A minibinder against a Nitrososphaera CopG-family protein

The binder covers a mostly helical surface of its target, a ribbon-helix-helix protein of the CopG family from Nitrososphaera, possibly represented here by a single domain. Nonpolar side chains run through this surface, with charged and polar ones alongside. All structures and binding outcomes are predictions, with no experimental measurements behind them.

Target sequence: MSPKLKNESVTFRISGDILLAMRQLSQEGGVSLNTLVNNVLKSYVDWESTAVKAGFGVFQREVVKEAINSLDEDTLKKIAANTADTYKDMLLLMKGSSDLDSFIYMVKERAKRAGFNLREFEEEEGKKIVLQHDMGANWSTYCKIYHEKVINSIGHPVKIETTDNSLIIWVPKAK

Starting binder, 63 residues: MTDEENNELLEEQARIAHRYGIQTDDPAARKVAIAFLEVFRNRASGPYRERIAAMLAEVEARM

The binder's second helix lays V32, A35, F36, V39 and F40 against target F59, V63, V64, A67, L71 and I79, and A28 against target T75 and K78. Binder D26, K31 and R43 form salt bridges with target K78, D72 and E66, respectively. Mutations always refer to the binder, and each mutant is built on and compared with the incumbent, the best design so far.

1. For the A35->V + F36->L mutant, we expect weaker binding than the incumbent's. In the starting design, A35 meets target A67 and L71, while F36 spans target F59, V63, V64 and A67. The mutant cannot be placed reliably. Valine may crowd a close approach, or leucine may cover less surface than the ring.

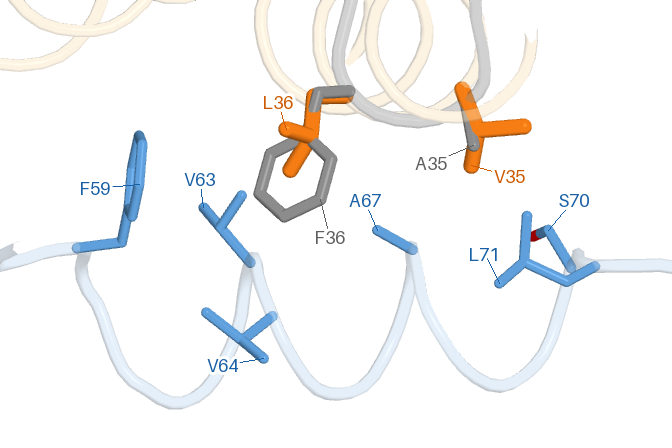
A35->V and F36->L near target F59, V63, V64, A67 and L71, with old side chains gray, new ones orange and target residues blue. Each close-up shows one of several predicted models, with close polar atoms joined by dashes; the text goes by what most predictions agree on, which may be fewer bonds.

2. Once D26->E + A28->L is made, the predicted interaction is undermined. Loop residue D26 pairs with target K78 and hydrogen-bonds to target N82, and A28 rests against target T75 and K78. No dependable binding geometry emerges. Glutamate keeps the charge, so its extra length or the leucine's bulk may be responsible.

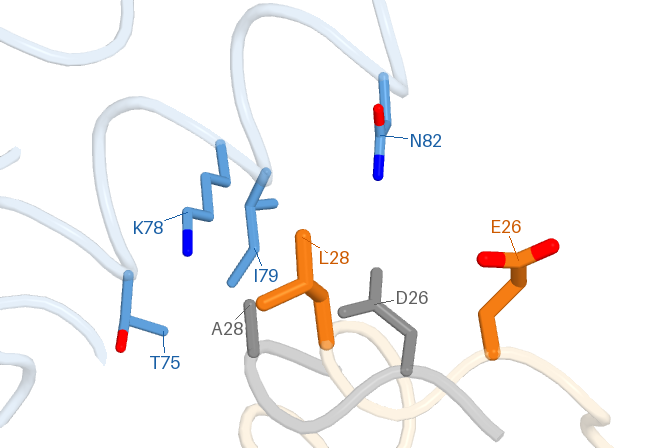
D26->E and A28->L near target T75, K78, I79 and N82.

3. K31->Q + V39->L: a much worse binder, by prediction. Glutamine removes the charge that pairs with target D72, and leucine lengthens a side chain nestled against target V63, E66 and A67. The mutant's placement is uncertain, and either change could account for the loss.

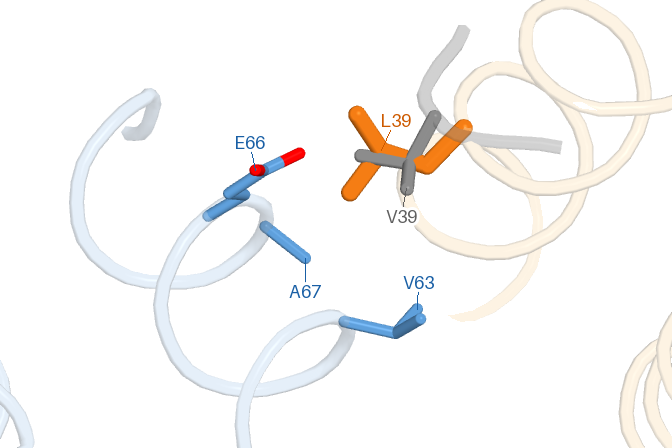
V39->L near target V63, E66 and A67.

4. Grafting Q13->F + A35->L onto the incumbent greatly loosens its modelled grip. Q13, in the first helix, lies against target F59, but the new ring yields no credible complex in this pairing. Leucine may be too large for the space beside target A67 and L71, although its effect is not isolated.

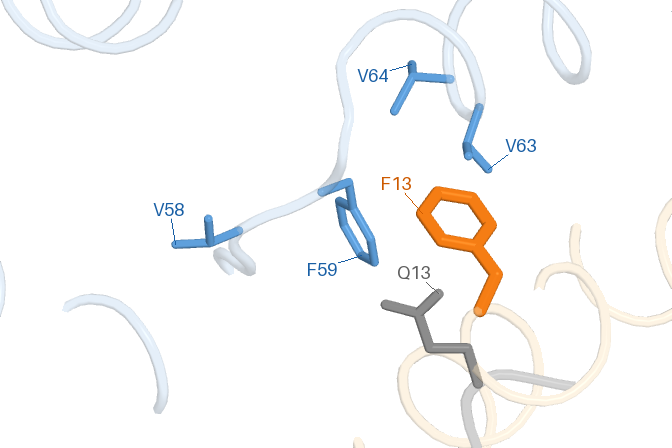
Q13->F near target V58, F59, V63 and V64.

5. The A29->E mutant is predicted to bind the target far better. Alanine at this second-helix position makes no lasting contact, whereas glutamate reaches target I79 and hydrogen-bonds to target N82. Its methylenes and carboxylate appear well matched to these adjacent nonpolar and polar groups. Binder Q13 also gains a hydrogen bond to the backbone of target V58. This mutant becomes the incumbent.

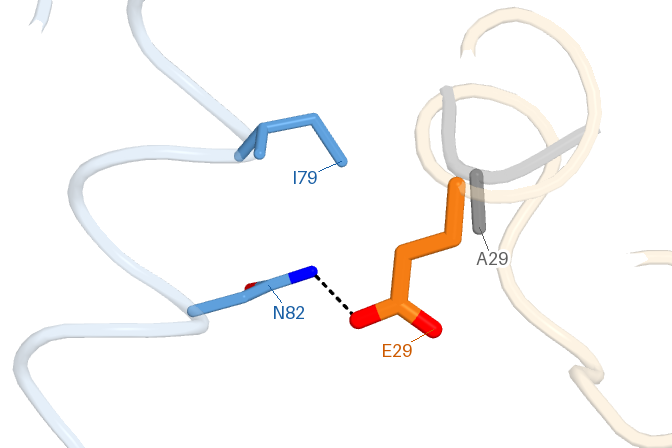
A29->E near target I79 and N82.

6. The binder carrying I22->R roughly matches the incumbent in predicted binding. Neither side chain at this first-helix position engages the target steadily, which probably explains why the added charge matters little. I22 is retained.

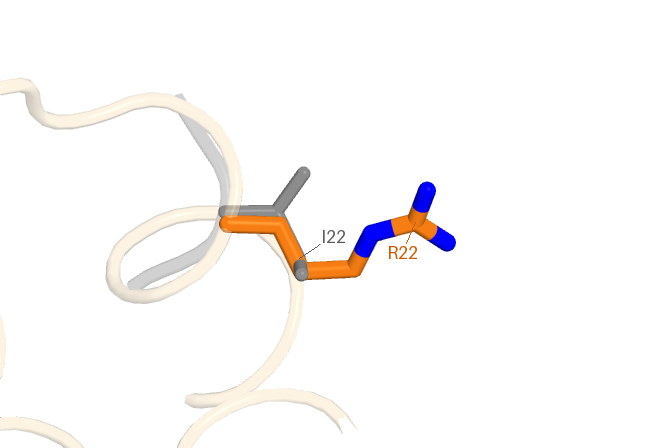
I22->R, with no target residue close enough to be drawn.

7. For the I16->A + A28->I mutant, we expect far weaker binding. I16 only grazes target F59, while A28 now fits against target T75, K78 and I79. With no trustworthy model of the complex, crowding by the branched isoleucine is one possibility, and lost support within the binder at position 16 is another.

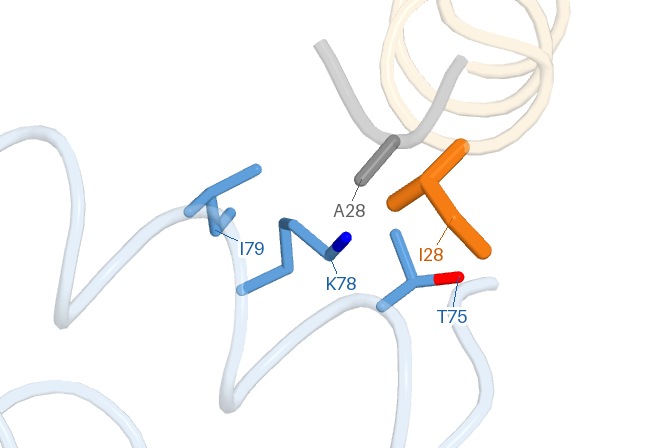
A28->I near target T75, K78 and I79.

8. Once F40->S + R43->L is made, the computed interaction is largely preserved. F40 had covered target F59 and V63, and R43 had touched target V63 and paired with E66. Both replacements merely brush V63. Binder A35 and F36 lose contact with target L71 and V63, respectively, and Q13 loses its bond to target V58. New hydrogen bonds from binder N6 and Q13 to target Q60 may compensate. Neither mutation is kept.

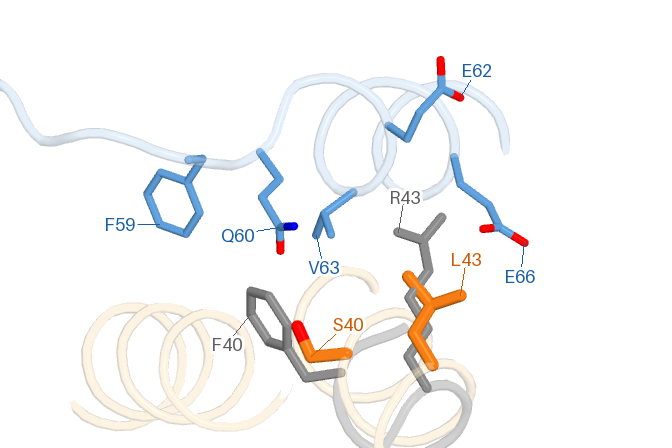
F40->S and R43->L near target F59, Q60, E62, V63 and E66.

9. V32->F + F36->W: a much worse binder in the prediction. V32 contacts target I79, and F36 occupies the nonpolar patch around target V64 and A67. Both replacements are larger, and the mutant finds no convincing position on the target, suggesting that at least one overfills its site.

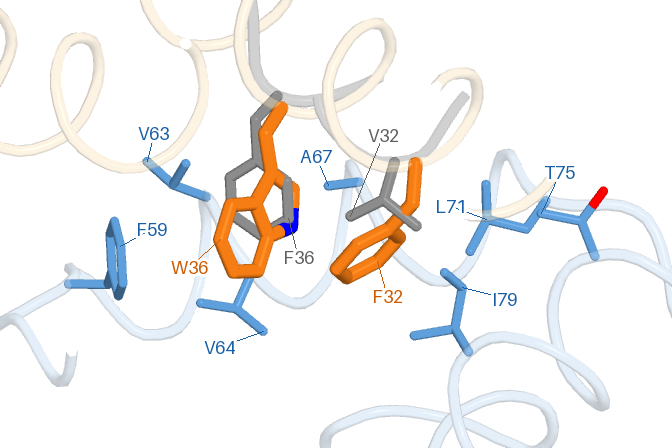
V32->F and F36->W near target F59, V63, V64, A67, L71 and I79.

10. Grafting A35->I + V39->F onto the incumbent sharply loosens its predicted grip. The original residues lie a helical turn apart, and both touch target A67. The mutant's contacts cannot be established, but so small a target side chain presumably lets the helices approach closely, and added bulk could force them apart.

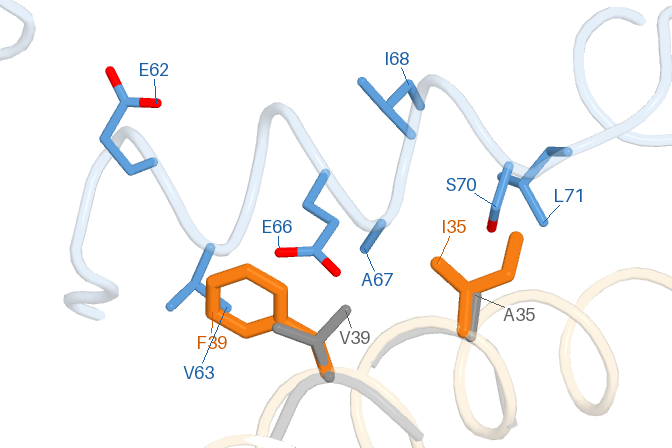
A35->I and V39->F, laid onto the earlier design's pose, near target V63, E66, A67, S70 and L71.

11. The E29->L mutant is expected to bind far worse. Leucine could in principle contact target I79, but its side chain cannot hydrogen-bond to target N82, and the binding geometry becomes unreliable. Since glutamate also outperforms alanine, a polar tip with sufficient reach seems more useful here than hydrophobicity. E29 stays.

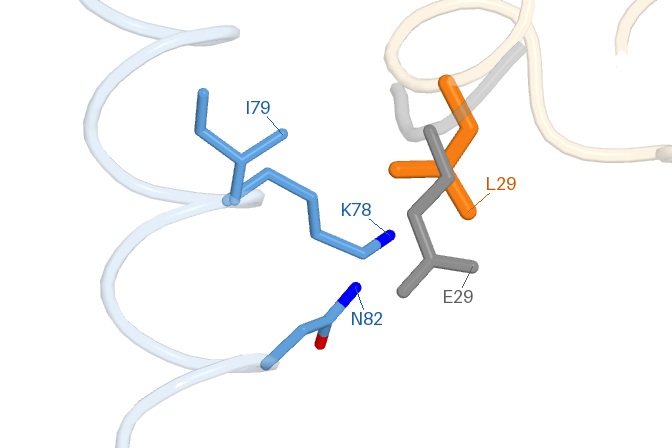
E29->L near target K78, I79 and N82.

12. The binder carrying A28->E + R43->Q falls far short of the incumbent in modelled binding and has no well-defined placement. Glutamine gives up the salt bridge to target E66, although mutant 8 tolerates that loss. Suspicion therefore leans toward position 28, where glutamate brings bulk and charge to the contact with target T75, K78 and I79, near acidic D72 and D74.

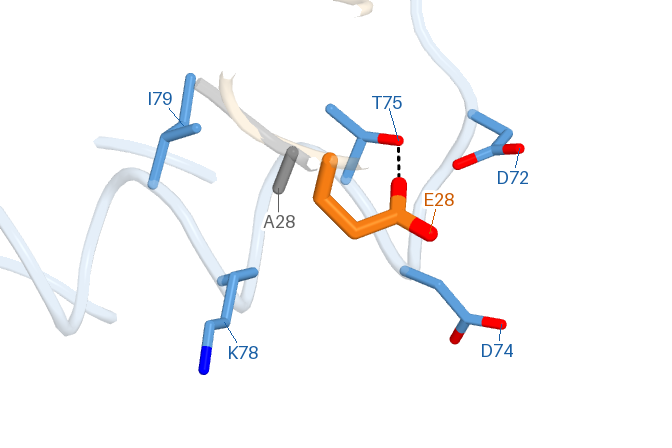
A28->E near target D72, D74, T75, K78 and I79.

13. For the A17->V + E38->T mutant, we expect stronger binding. Valine extends the first helix's nonpolar surface to target F59, which alanine does not steadily reach. Position 38, in the second helix, makes no persistent target contact before or after. The new F59 contact is a plausible explanation, but the mutations are not separated. Both enter the incumbent.

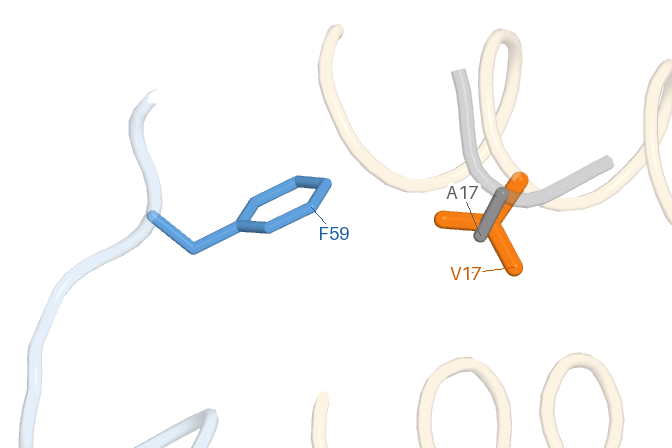
A17->V near target F59.

14. Once Q13->E + I16->Y is made, the predicted interaction stays about the same. Glutamate still lies against target F59 but loses glutamine's hydrogen bond to the target V58 backbone. Tyrosine reaches F59, which I16 does not steadily contact in this incumbent. The exchange brings no clear gain and is not kept.

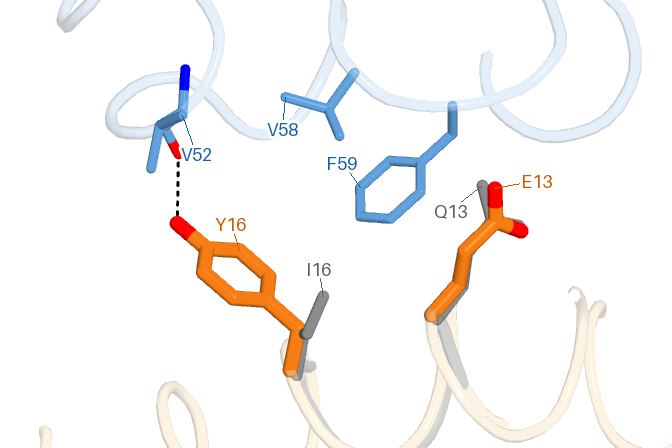
Q13->E and I16->Y near target V52, V58 and F59.

15. Q13->E + Y48->H: no appreciable change in computed binding. Position 13 again keeps target F59 and loses the bond to target V58. Neither tyrosine nor histidine at position 48, in the third helix, holds a target contact. The incumbent stands.

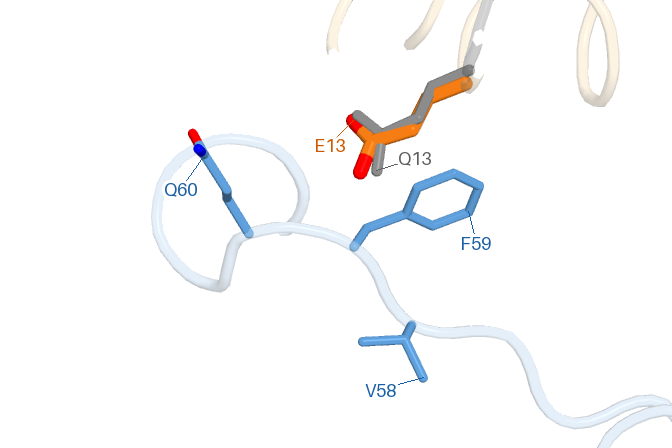
Q13->E near target V58, F59 and Q60.

16. Grafting E8->R onto the incumbent leaves its expected grip essentially unchanged. This first-helix position has no steady target contact with either residue, consistent with the small effect of reversing its charge. E8 is retained.

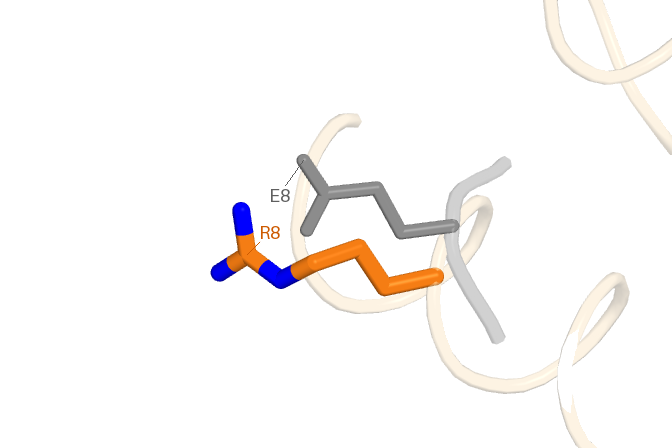
E8->R, with no target residue close enough to be drawn.

17. The Q13->E mutant is predicted to bind about as well as the incumbent. On its own, glutamate preserves the contact with target F59 and drops the hydrogen bond to the target V58 backbone, suggesting that this bond contributes little. The mutation is not adopted here.

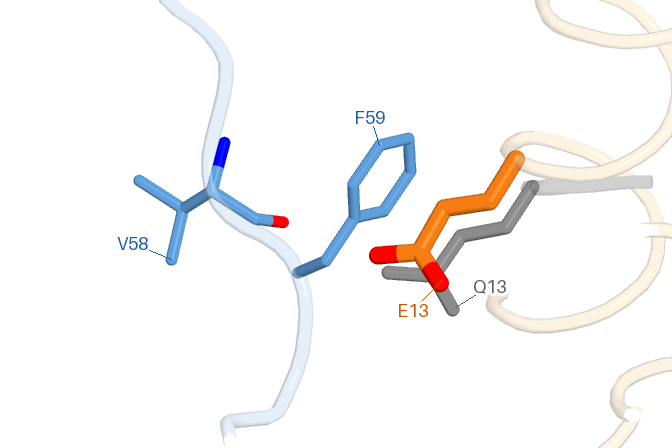
Q13->E near target V58 and F59.

18. The binder carrying Q13->E + F40->S outperforms the incumbent in predicted binding. Serine gives up the ring's contact with target F59 and only skims target V63. E13 keeps F59, now also lies against target Q60, and hydrogen-bonds to the Q60 backbone in place of V58's. Binder I16 gains contact with target F59, while A28 and R43 lose target I79 and V63, respectively. Removing the ring may let the first helix settle against the target loop, as the Q60 contacts in mutant 8 also suggest. Q13->E alone is neutral and F40->S is never tested alone, so the gain may require both. Both are kept.

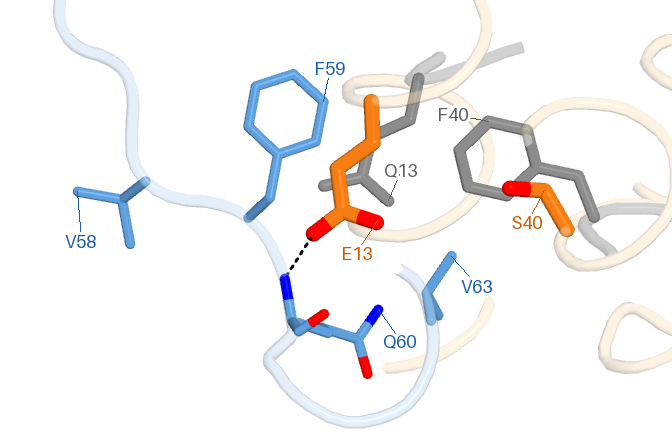
Q13->E and F40->S near target V58, F59, Q60 and V63.

The best design overall is mutant 18, carrying Q13->E + A17->V + A29->E + E38->T + F40->S. Its interface is modelled with confidence, and its predicted binding is far better than that of the start.

Final binder: MTDEENNELLEEEARIVHRYGIQTDDPAERKVAIAFLTVSRNRASGPYRERIAAMLAEVEARM

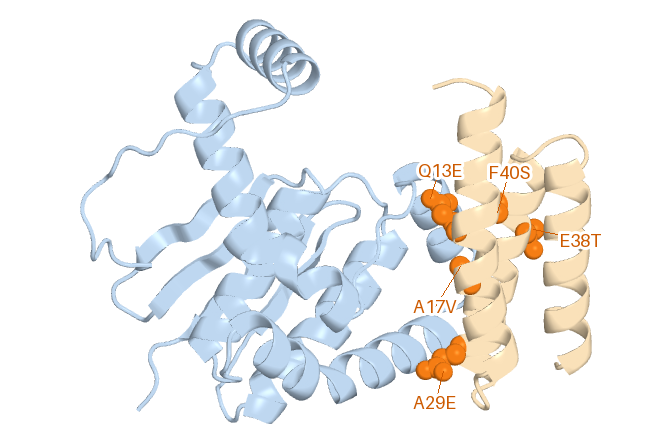
The whole final complex, with the target pale blue, the binder pale orange and side chains that differ from the start as orange spheres.

The predictions favor a close-fitting nonpolar face on the binder's second helix: A28 against target T75 and K78, V32 against I79, A35 against A67, F36 against V64 and A67, and V39 against V63, E66 and A67. They disfavor added bulk here, since every mutant enlarging one of these binder residues fares worse, though always alongside a second mutation.

Around this face, the favored design keeps binder D26, K31 and R43 paired with target K78, D72 and E66, although the last bridge can be lost in at least one setting. The clearest single preference is for glutamate at binder position 29, hydrogen-bonded to target N82; alanine and leucine there are best avoided. At the target loop, the predictions favor binder I16 and V17 against F59, with E13 bonded to the Q60 backbone and paired with a small serine at binder position 40. The substitutions tried away from the interface, at binder positions 8, 22 and 48, offer no evident benefit.